Q: How does a nanobody grip a surface where acidic side chains lie among greasy ones? The target is a PqqD family protein from Halieaceae, possibly just one domain of it.

Its sequence is: MDLDQLISLSPKVISQEIAGETVILDLQSECYFGLDAVGSRIWQLIREDASLRTIRDTLLEEYEVEEAQLLSDLEALLADARQRGLITLHRAPHTTDQTHN

The starting nanobody is: EVQLVESGGGLVQPGGSLRLSCAASGRDFSSYNMGWFRQAPGKGRELVASIEAYSGNTYYPDSVEGRFTISRDNAKRMVYLQMNSLRAEDTAVYYCAARRGLGLFNSEYYWGQGTQVTVSS

In silico complex, binder last:
């Protein structure tokens, strides 16, 4: 897992947080999805443009979980969300070698 | 891929107590939200207790709050439901259910086979 990857939400997804959980509607498929409290926290961090590294660090601070277990669970969540078209993963633009030609 | 097997159901008098057990198999048990659902004849399944992975937070609907207690033992891969002050309306098949705690949920529960609880004088 590349911890410096960025996560973008699909523009066809809307979401609302209710009582610490998140309801997600994919407008393209008209399917609903849910996230519990921990998943909702991750969704909020994604909305705030957090990197995977920031998400990992934040969750390790906020919850009593081992890093290896967290990374495994996070990878599974992101893979599922990507497969369903709710997110995309991408690498930040390369900023250390800016050549226009 | 978790398999769940419930036990501990039976016949009990009103006001009595019963403890249900759920044995889980498969890996990553500690990462699953666990719950107990029940289904009375002619009705849909309803959640009666849940316990979150990671946080350990529990939830109970008003109909059972104060009477039912969910707990888990990650080392033994067990989930329990202590049911006290049982009433006739608690009569149902009780199901253990699991879903990844860090996951999208839209109908992807793993279910046990169910165990019958009958509250009757």
């Amino acid at each position: 897992m590349d911890l410096d990857q960025l996560i973008s939400l699909s523009p066809k997804v809307i979401s609302q947080e209710i009582a610490g959980e998140t309801v997600i509607l994919d407008l393209q498929s008209e399917c609903y999805f849910g996230l519990d409290a921990v998943g909702s926290r991750i969704w909020q961090l994604i909305r705030e443009d957090a990197s995977l590294r920031t998400i990992r660090d934040t969750l390790l601070e906020e919850y009593e979980v081992e890093e290896a277990q967290l990374l495994s669970d996070l990878e599974a969540l992101l893979a599922d969300a990507r497969q369903r078209g709710l997110i995309t993963l991408h690498r930040a633009p390369h900023t250390t070698d800016q050549t226009h030609n | 891929e978790v398999q769940l097997v419930e036990s501990g159901g039976g016949l009990v008098q009103p006001g009595g107590s019963l403890r249900l057990s759920c044995a889980a198999s498969g890996r990553d048990f500690s990462s699953y939200n666990m719950g107990w659902f029940r289904q009375a004849p002619g009705k849909g399944r309803e959640l009666v207790a849940s316990i979150e992975a990671y946080s350990g937070n529990t939830y109970y609907p008003d109909s059972v709050e104060g009477r039912f207690t969910i707990s888990r033992d990650n080392a033994k891969r067990m989930v329990y439901l202590q049911m006290n002050s049982l009433r006739a309306e608690d009569t149902a098949v009780y199901y253990c259910a699991a879903r990844r705690g860090l996951g999208l949920f839209n109908s992807e529960y793993y279910w046990g086979q169910g165990t019958q609880v009958t509250v009757s004088s």

A: It has to cover nonpolar patches on the target's helices and an adjoining strand without stranding the nearby carboxylates, which need water or a polar partner. Every structure and every verdict on binding here is computed, not measured. Residues are numbered sequentially along each chain, with no antibody numbering scheme.

Q: The first step is N33->H, in the binder's CDR1. What happens?

A: Predicted binding is weaker. N33 hydrogen-bonds to the target's D36, and with histidine no reliable pose emerges. The bulkier ring may be unable to stand in for the small amide. The starting design remains the current lead.

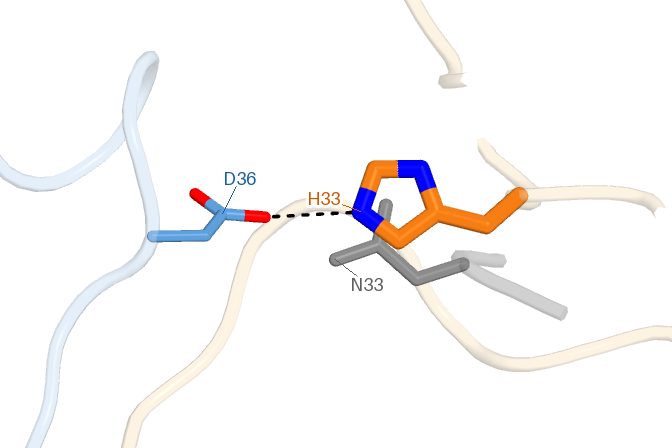
The N33->H edit beside the target's D36, with the old side chain gray, the new one orange and target residues blue. Dashes in these pictures mark polar contacts in a single prediction; the discussion ignores those that don't recur across predictions.

Q: What about D28->F, also in CDR1?

A: This variant is predicted to bind worse. D28 only grazes the target's Q69, and the phenylalanine version has no dependable placement. A large hydrophobic ring may suit this polar rim poorly, though so faint a contact explains little.

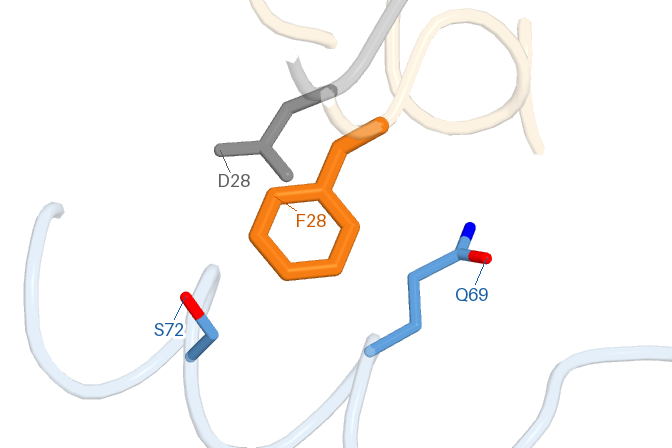
The D28->F edit with the target's Q69 and S72.

Q: And E52->R, in CDR2?

A: Predicted affinity decreases. E52 lies near the target's E21, so reversing its charge might seem to relieve a repulsion, yet the arginine variant cannot be placed with confidence. Perhaps the longer side chain does not fit there.

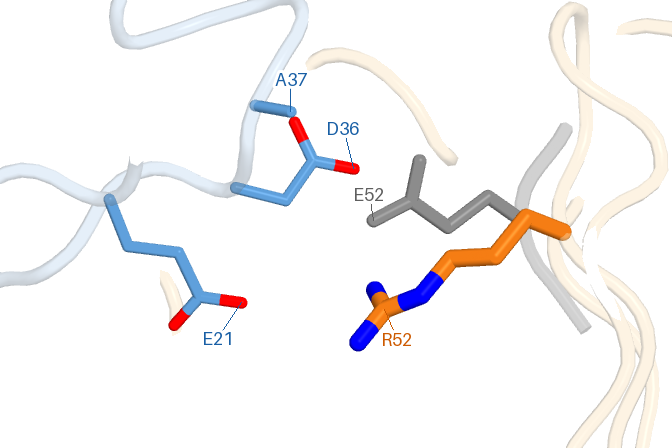
The E52->R edit with the target's E21, D36 and A37.

Q: How does D28->N fare?

A: Predicted binding is about the same. Where aspartate skims the target's Q69, asparagine rests against it and forms a hydrogen bond. A bond at the rim may be worth little more than the bonds to water it replaces. The edit is not carried forward.

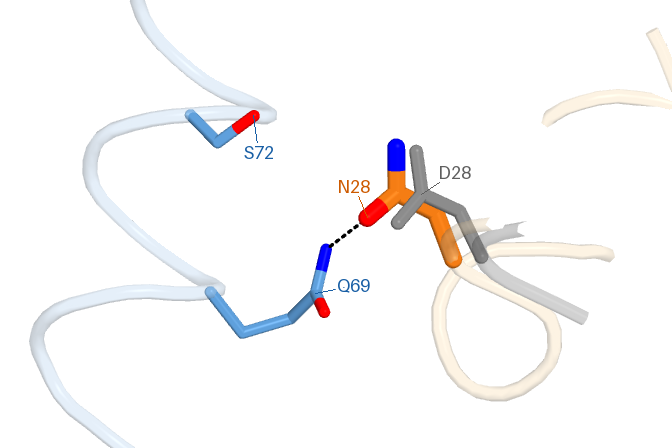
The D28->N edit near the target's Q69 and S72.

Q: What does G101->V do in CDR3?

A: Predicted affinity increases, and this becomes the current lead. Glycine only brushes the target's D36, whereas valine packs against its V38 and D73. Elsewhere, the binder's S30 and L102 gain backbone hydrogen bonds to the target's Q69 and D36, respectively, and its L104 reaches the target's L77. The binder's F105 loses packing on the target's L35 and D36. Valine plausibly fills a gap and steadies the loop.

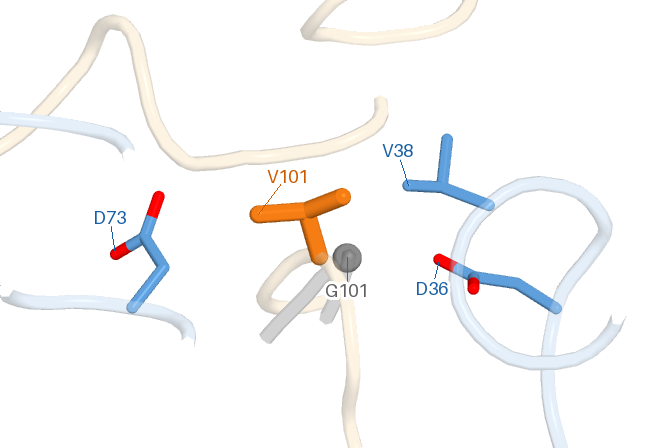
The G101->V edit with the target's D36, V38 and D73.

Q: With that lead, what comes of Y54->T in CDR2?

A: Predicted binding is far weaker. Y54 lies against the target's V38, Y63, V65, L70 and D73, hydrogen-bonds to D73, and pairs backbone to backbone with E64. Threonine yields no credible pose. It has a hydroxyl, but presumably lacks the reach and surface of the ring.

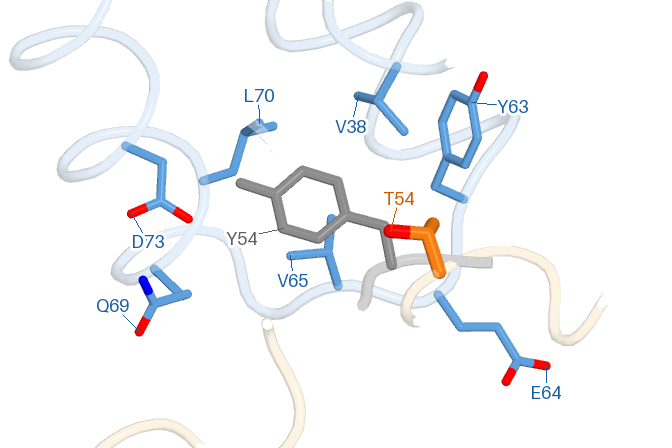
The Y54->T edit among the target's V38, Y63, E64, V65, Q69, L70 and D73.

Q: What about G103->R, in CDR3?

A: It is predicted to bind more tightly, and it joins V101 in the current lead. Arginine, like glycine, has only glancing contact with the target's G34 and L35. The binder's D28 now packs on the target's Q69, while the binder's S30 loses its bond to that residue. These contacts don't explain the gain. A less flexible loop or general attraction to an acidic target might contribute.

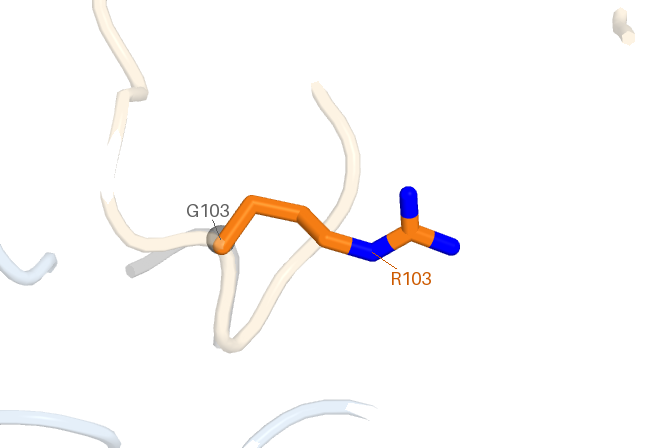
The G103->R edit, with no target residue near enough to be drawn.

Q: What follows from D28->T?

A: Predicted affinity decreases. In the current lead D28 leans on the target's Q69, and threonine hardly reaches it. Since asparagine is tolerated while threonine and phenylalanine are not, an aspartate-like shape may matter more here than charge.

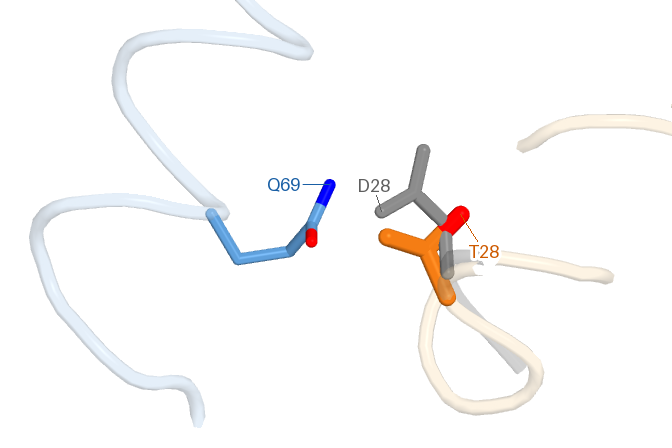
The D28->T edit next to the target's Q69.

Q: How does L104->W turn out, in CDR3?

A: The design is predicted to bind more weakly. L104 nestles among the target's F33, L35, D80, A81 and L86. Tryptophan keeps most of that packing, touches L77 and R84, and hydrogen-bonds to D80. The added contacts don't account for a loss, but the rigid ring may fit this hollow less comfortably than leucine.

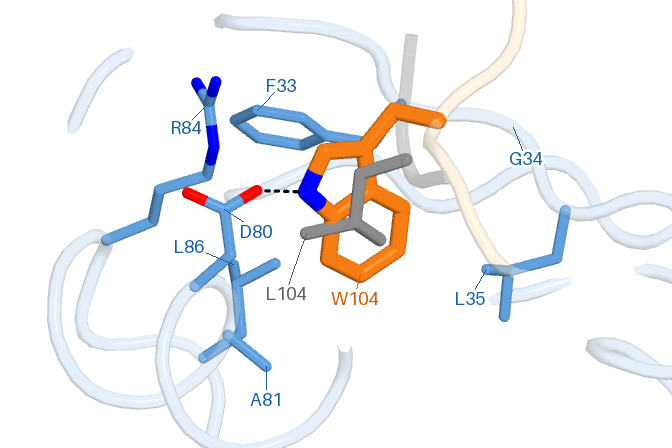
The L104->W edit amid the target's F33, G34, L35, D80, A81, R84 and L86.

Q: What does Y54->T do now that the binder carries R103?

A: Again it is predicted to bind far worse. Tyrosine still covers the target's V38, Y63, V65 and L70 and bonds to E64 and D73, and threonine again leaves the pose uncertain. The change in CDR3 does not compensate.

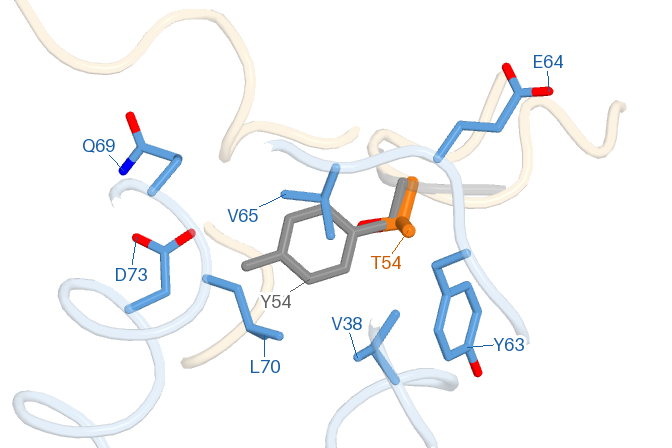
The Y54->T variant laid onto the earlier design's pose, with the target's V38, Y63, E64, V65, Q69, L70 and D73.

Q: And Y54->L?

A: Predicted affinity decreases sharply. Leucine could in principle suit the target's nonpolar V38, V65 and L70, but it has no flat ring and no hydroxyl for D73, and no trustworthy pose appears. Hydrophobicity alone seems insufficient.

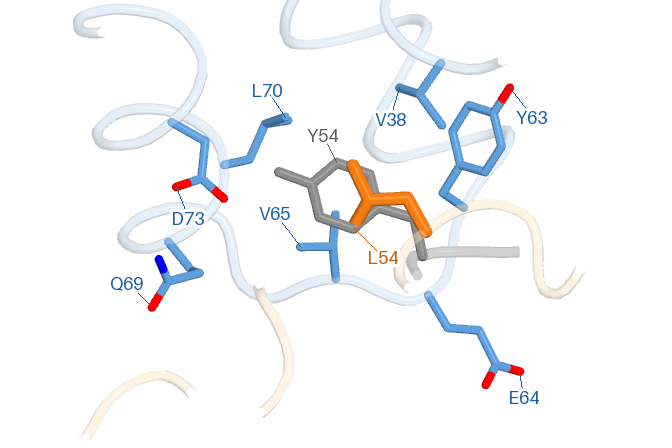
The L104-distant Y54->L edit with the target's V38, Y63, E64, V65, Q69, L70 and D73.

Q: What is the effect of L104->I?

A: Predicted binding is weaker. Isoleucine touches the target's F33, L35, D80, A81 and L86, as leucine does, along with L77 and R84. It is the same size as leucine but branches closer to the backbone. Taken with tryptophan, this suggests that exact shape matters more than the breadth of contact.

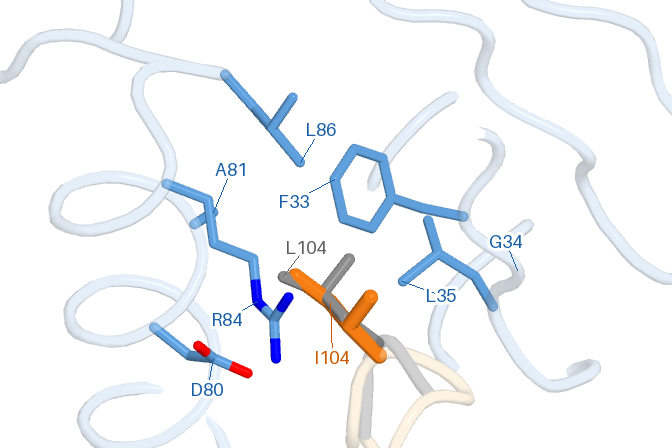
The L104->I edit amid the target's F33, G34, L35, D80, A81, R84 and L86.

Q: What happens with S55->G, in CDR2?

A: The variant is predicted to bind better and becomes the current lead. Serine packs on the target's Y63, while glycine merely skims E64, and the binder's D28 also loses its packing on the target's Q69. Lost contacts don't explain a gain. Glycine may let the loop turn more easily beside the binder's Y54, or simply relieve crowding.

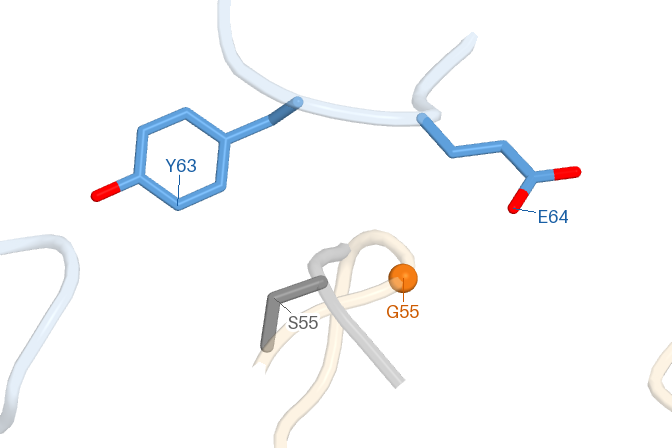
The S55->G edit by the target's Y63 and E64.

Q: And G55->D at that same position?

A: It is predicted to bind much more weakly. Aspartate restores packing on the target's Y63, and the binder's V101 shifts from the target's V38 to D73. A carboxylate near the target's E64 is probably repelled, and any benefit of glycine's flexibility or small size is gone. G55 stays.

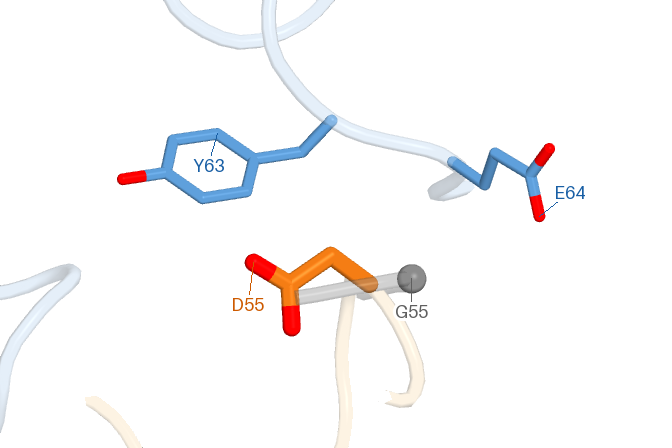
The G55->D edit by the target's Y63 and E64.

Q: How about Y54->N?

A: Predicted binding is much weaker. Asparagine can donate a hydrogen bond, but is probably too short and polar to cover the target's V38, Y63, V65 and L70 while reaching D73. As with threonine and leucine, no convincing pose results, which suggests that this position needs tyrosine's combination of features.

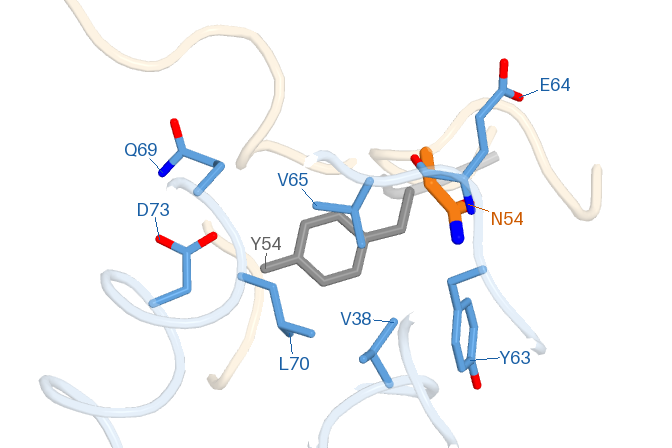
The Y54->N variant laid onto the earlier design's pose, with the target's V38, Y63, E64, V65, Q69, L70 and D73.

Q: What does R100->T bring, in CDR3?

A: Predicted affinity decreases. R100 forms a salt bridge with the target's D73, whereas the short, neutral threonine only grazes D36. The likely cost is that D73 loses its countercharge.

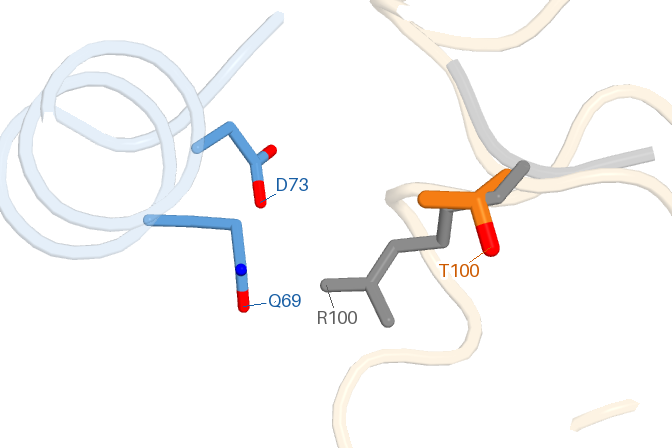
The R100->T edit with the target's Q69 and D73.

Q: What about L102->R, in the same loop?

A: This design is predicted to bind far worse. L102 sits among the target's V38, I42, D73 and L77, with its backbone bonded to D36. Arginine produces no reliable pose. Although D73 is close, the pocket is largely nonpolar, and burying a charge there is probably costly.

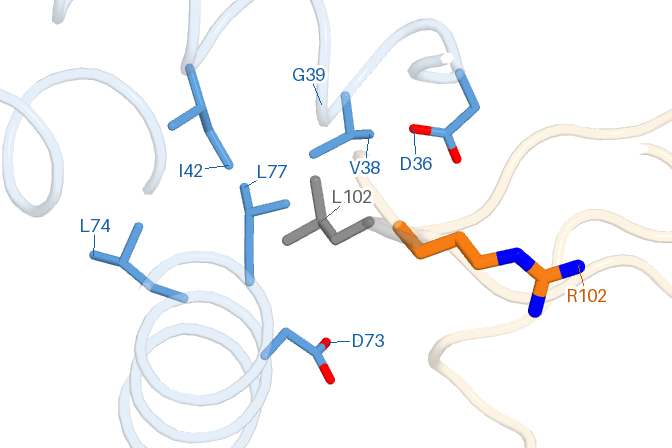
The L102->R edit among the target's D36, V38, G39, I42, D73, L74 and L77.

Q: And N106->P, further along CDR3?

A: Predicted binding is stronger, so the edit enters the current lead. Asparagine has no consistent contact with the target, and proline only brushes its Y32. The binder's D28 and F105 gain packing on the target's Q69 and G34, respectively. Meanwhile the binder's R99 loses a salt bridge to the target's E21, and the binder's L104 slips off the target's L77. These trades give no clear explanation, but proline may hold the loop in a shape suited to binding.

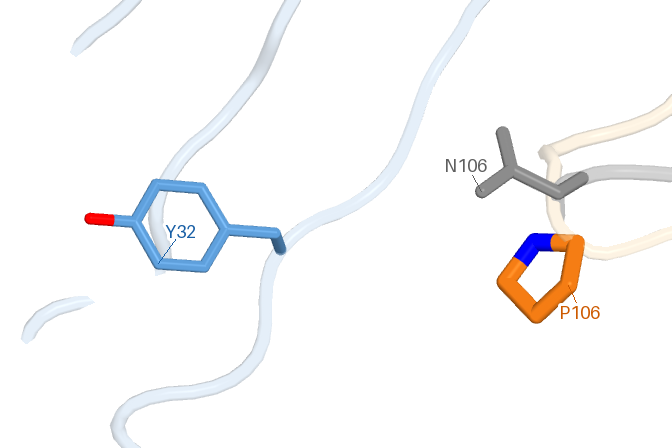
The N106->P edit near the target's Y32.

Q: Which design comes out best overall?

A: The one combining S55->G, G101->V, G103->R and N106->P. It is predicted to bind far more tightly than the starting nanobody, and its modelled interface is confident.

Its sequence is: EVQLVESGGGLVQPGGSLRLSCAASGRDFSSYNMGWFRQAPGKGRELVASIEAYGGNTYYPDSVEGRFTISRDNAKRMVYLQMNSLRAEDTAVYYCAARRVLRLFPSEYYWGQGTQVTVSS

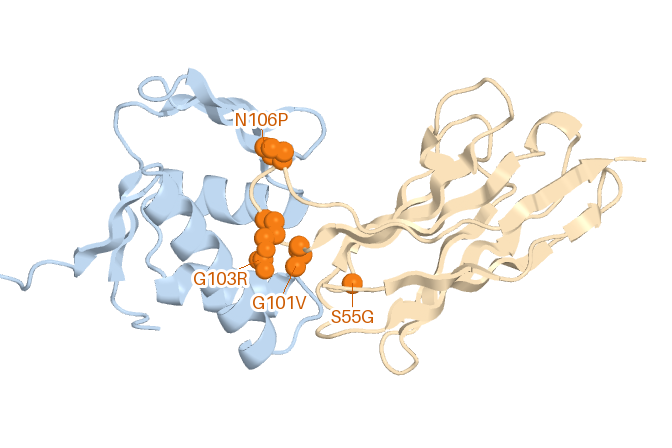
The whole final complex, with the target pale blue, the binder pale orange and side chains that differ from the start as orange spheres.

Q: What, then, does this target want from a binder?

A: The predictions favor nonpolar side chains of the right shape, with polar partners for the acids between them. In CDR2, they favor tyrosine at 54, covering the target's V38, Y63, V65 and L70 and bonding to D73. In CDR3, they favor valine at 101 against the target's V38, leucine at 102 among its V38, I42 and L77, and leucine at 104 by its L35, A81 and L86.

The target's D73 is also met by the binder's R100 and S31, and its D36 by the binder's N33 and the backbone of L102. The binder's F105 pairs backbone to backbone with the target's G34, though no step tests it. At the margins, the predictions favor glycine at binder position 55, arginine at 103 and proline at 106, perhaps for their effects on loop shape.

They disfavor smaller substitutes for the binder's Y54, a buried charge at 102, an acid at 55, loss of the arginine at 100, histidine at 33, tryptophan or isoleucine at 104, and phenylalanine or threonine at 28. Nearby acids do not make arginine welcome everywhere, as binder positions 52 and 102 show, and extra contacts alone do not ensure stronger predicted binding.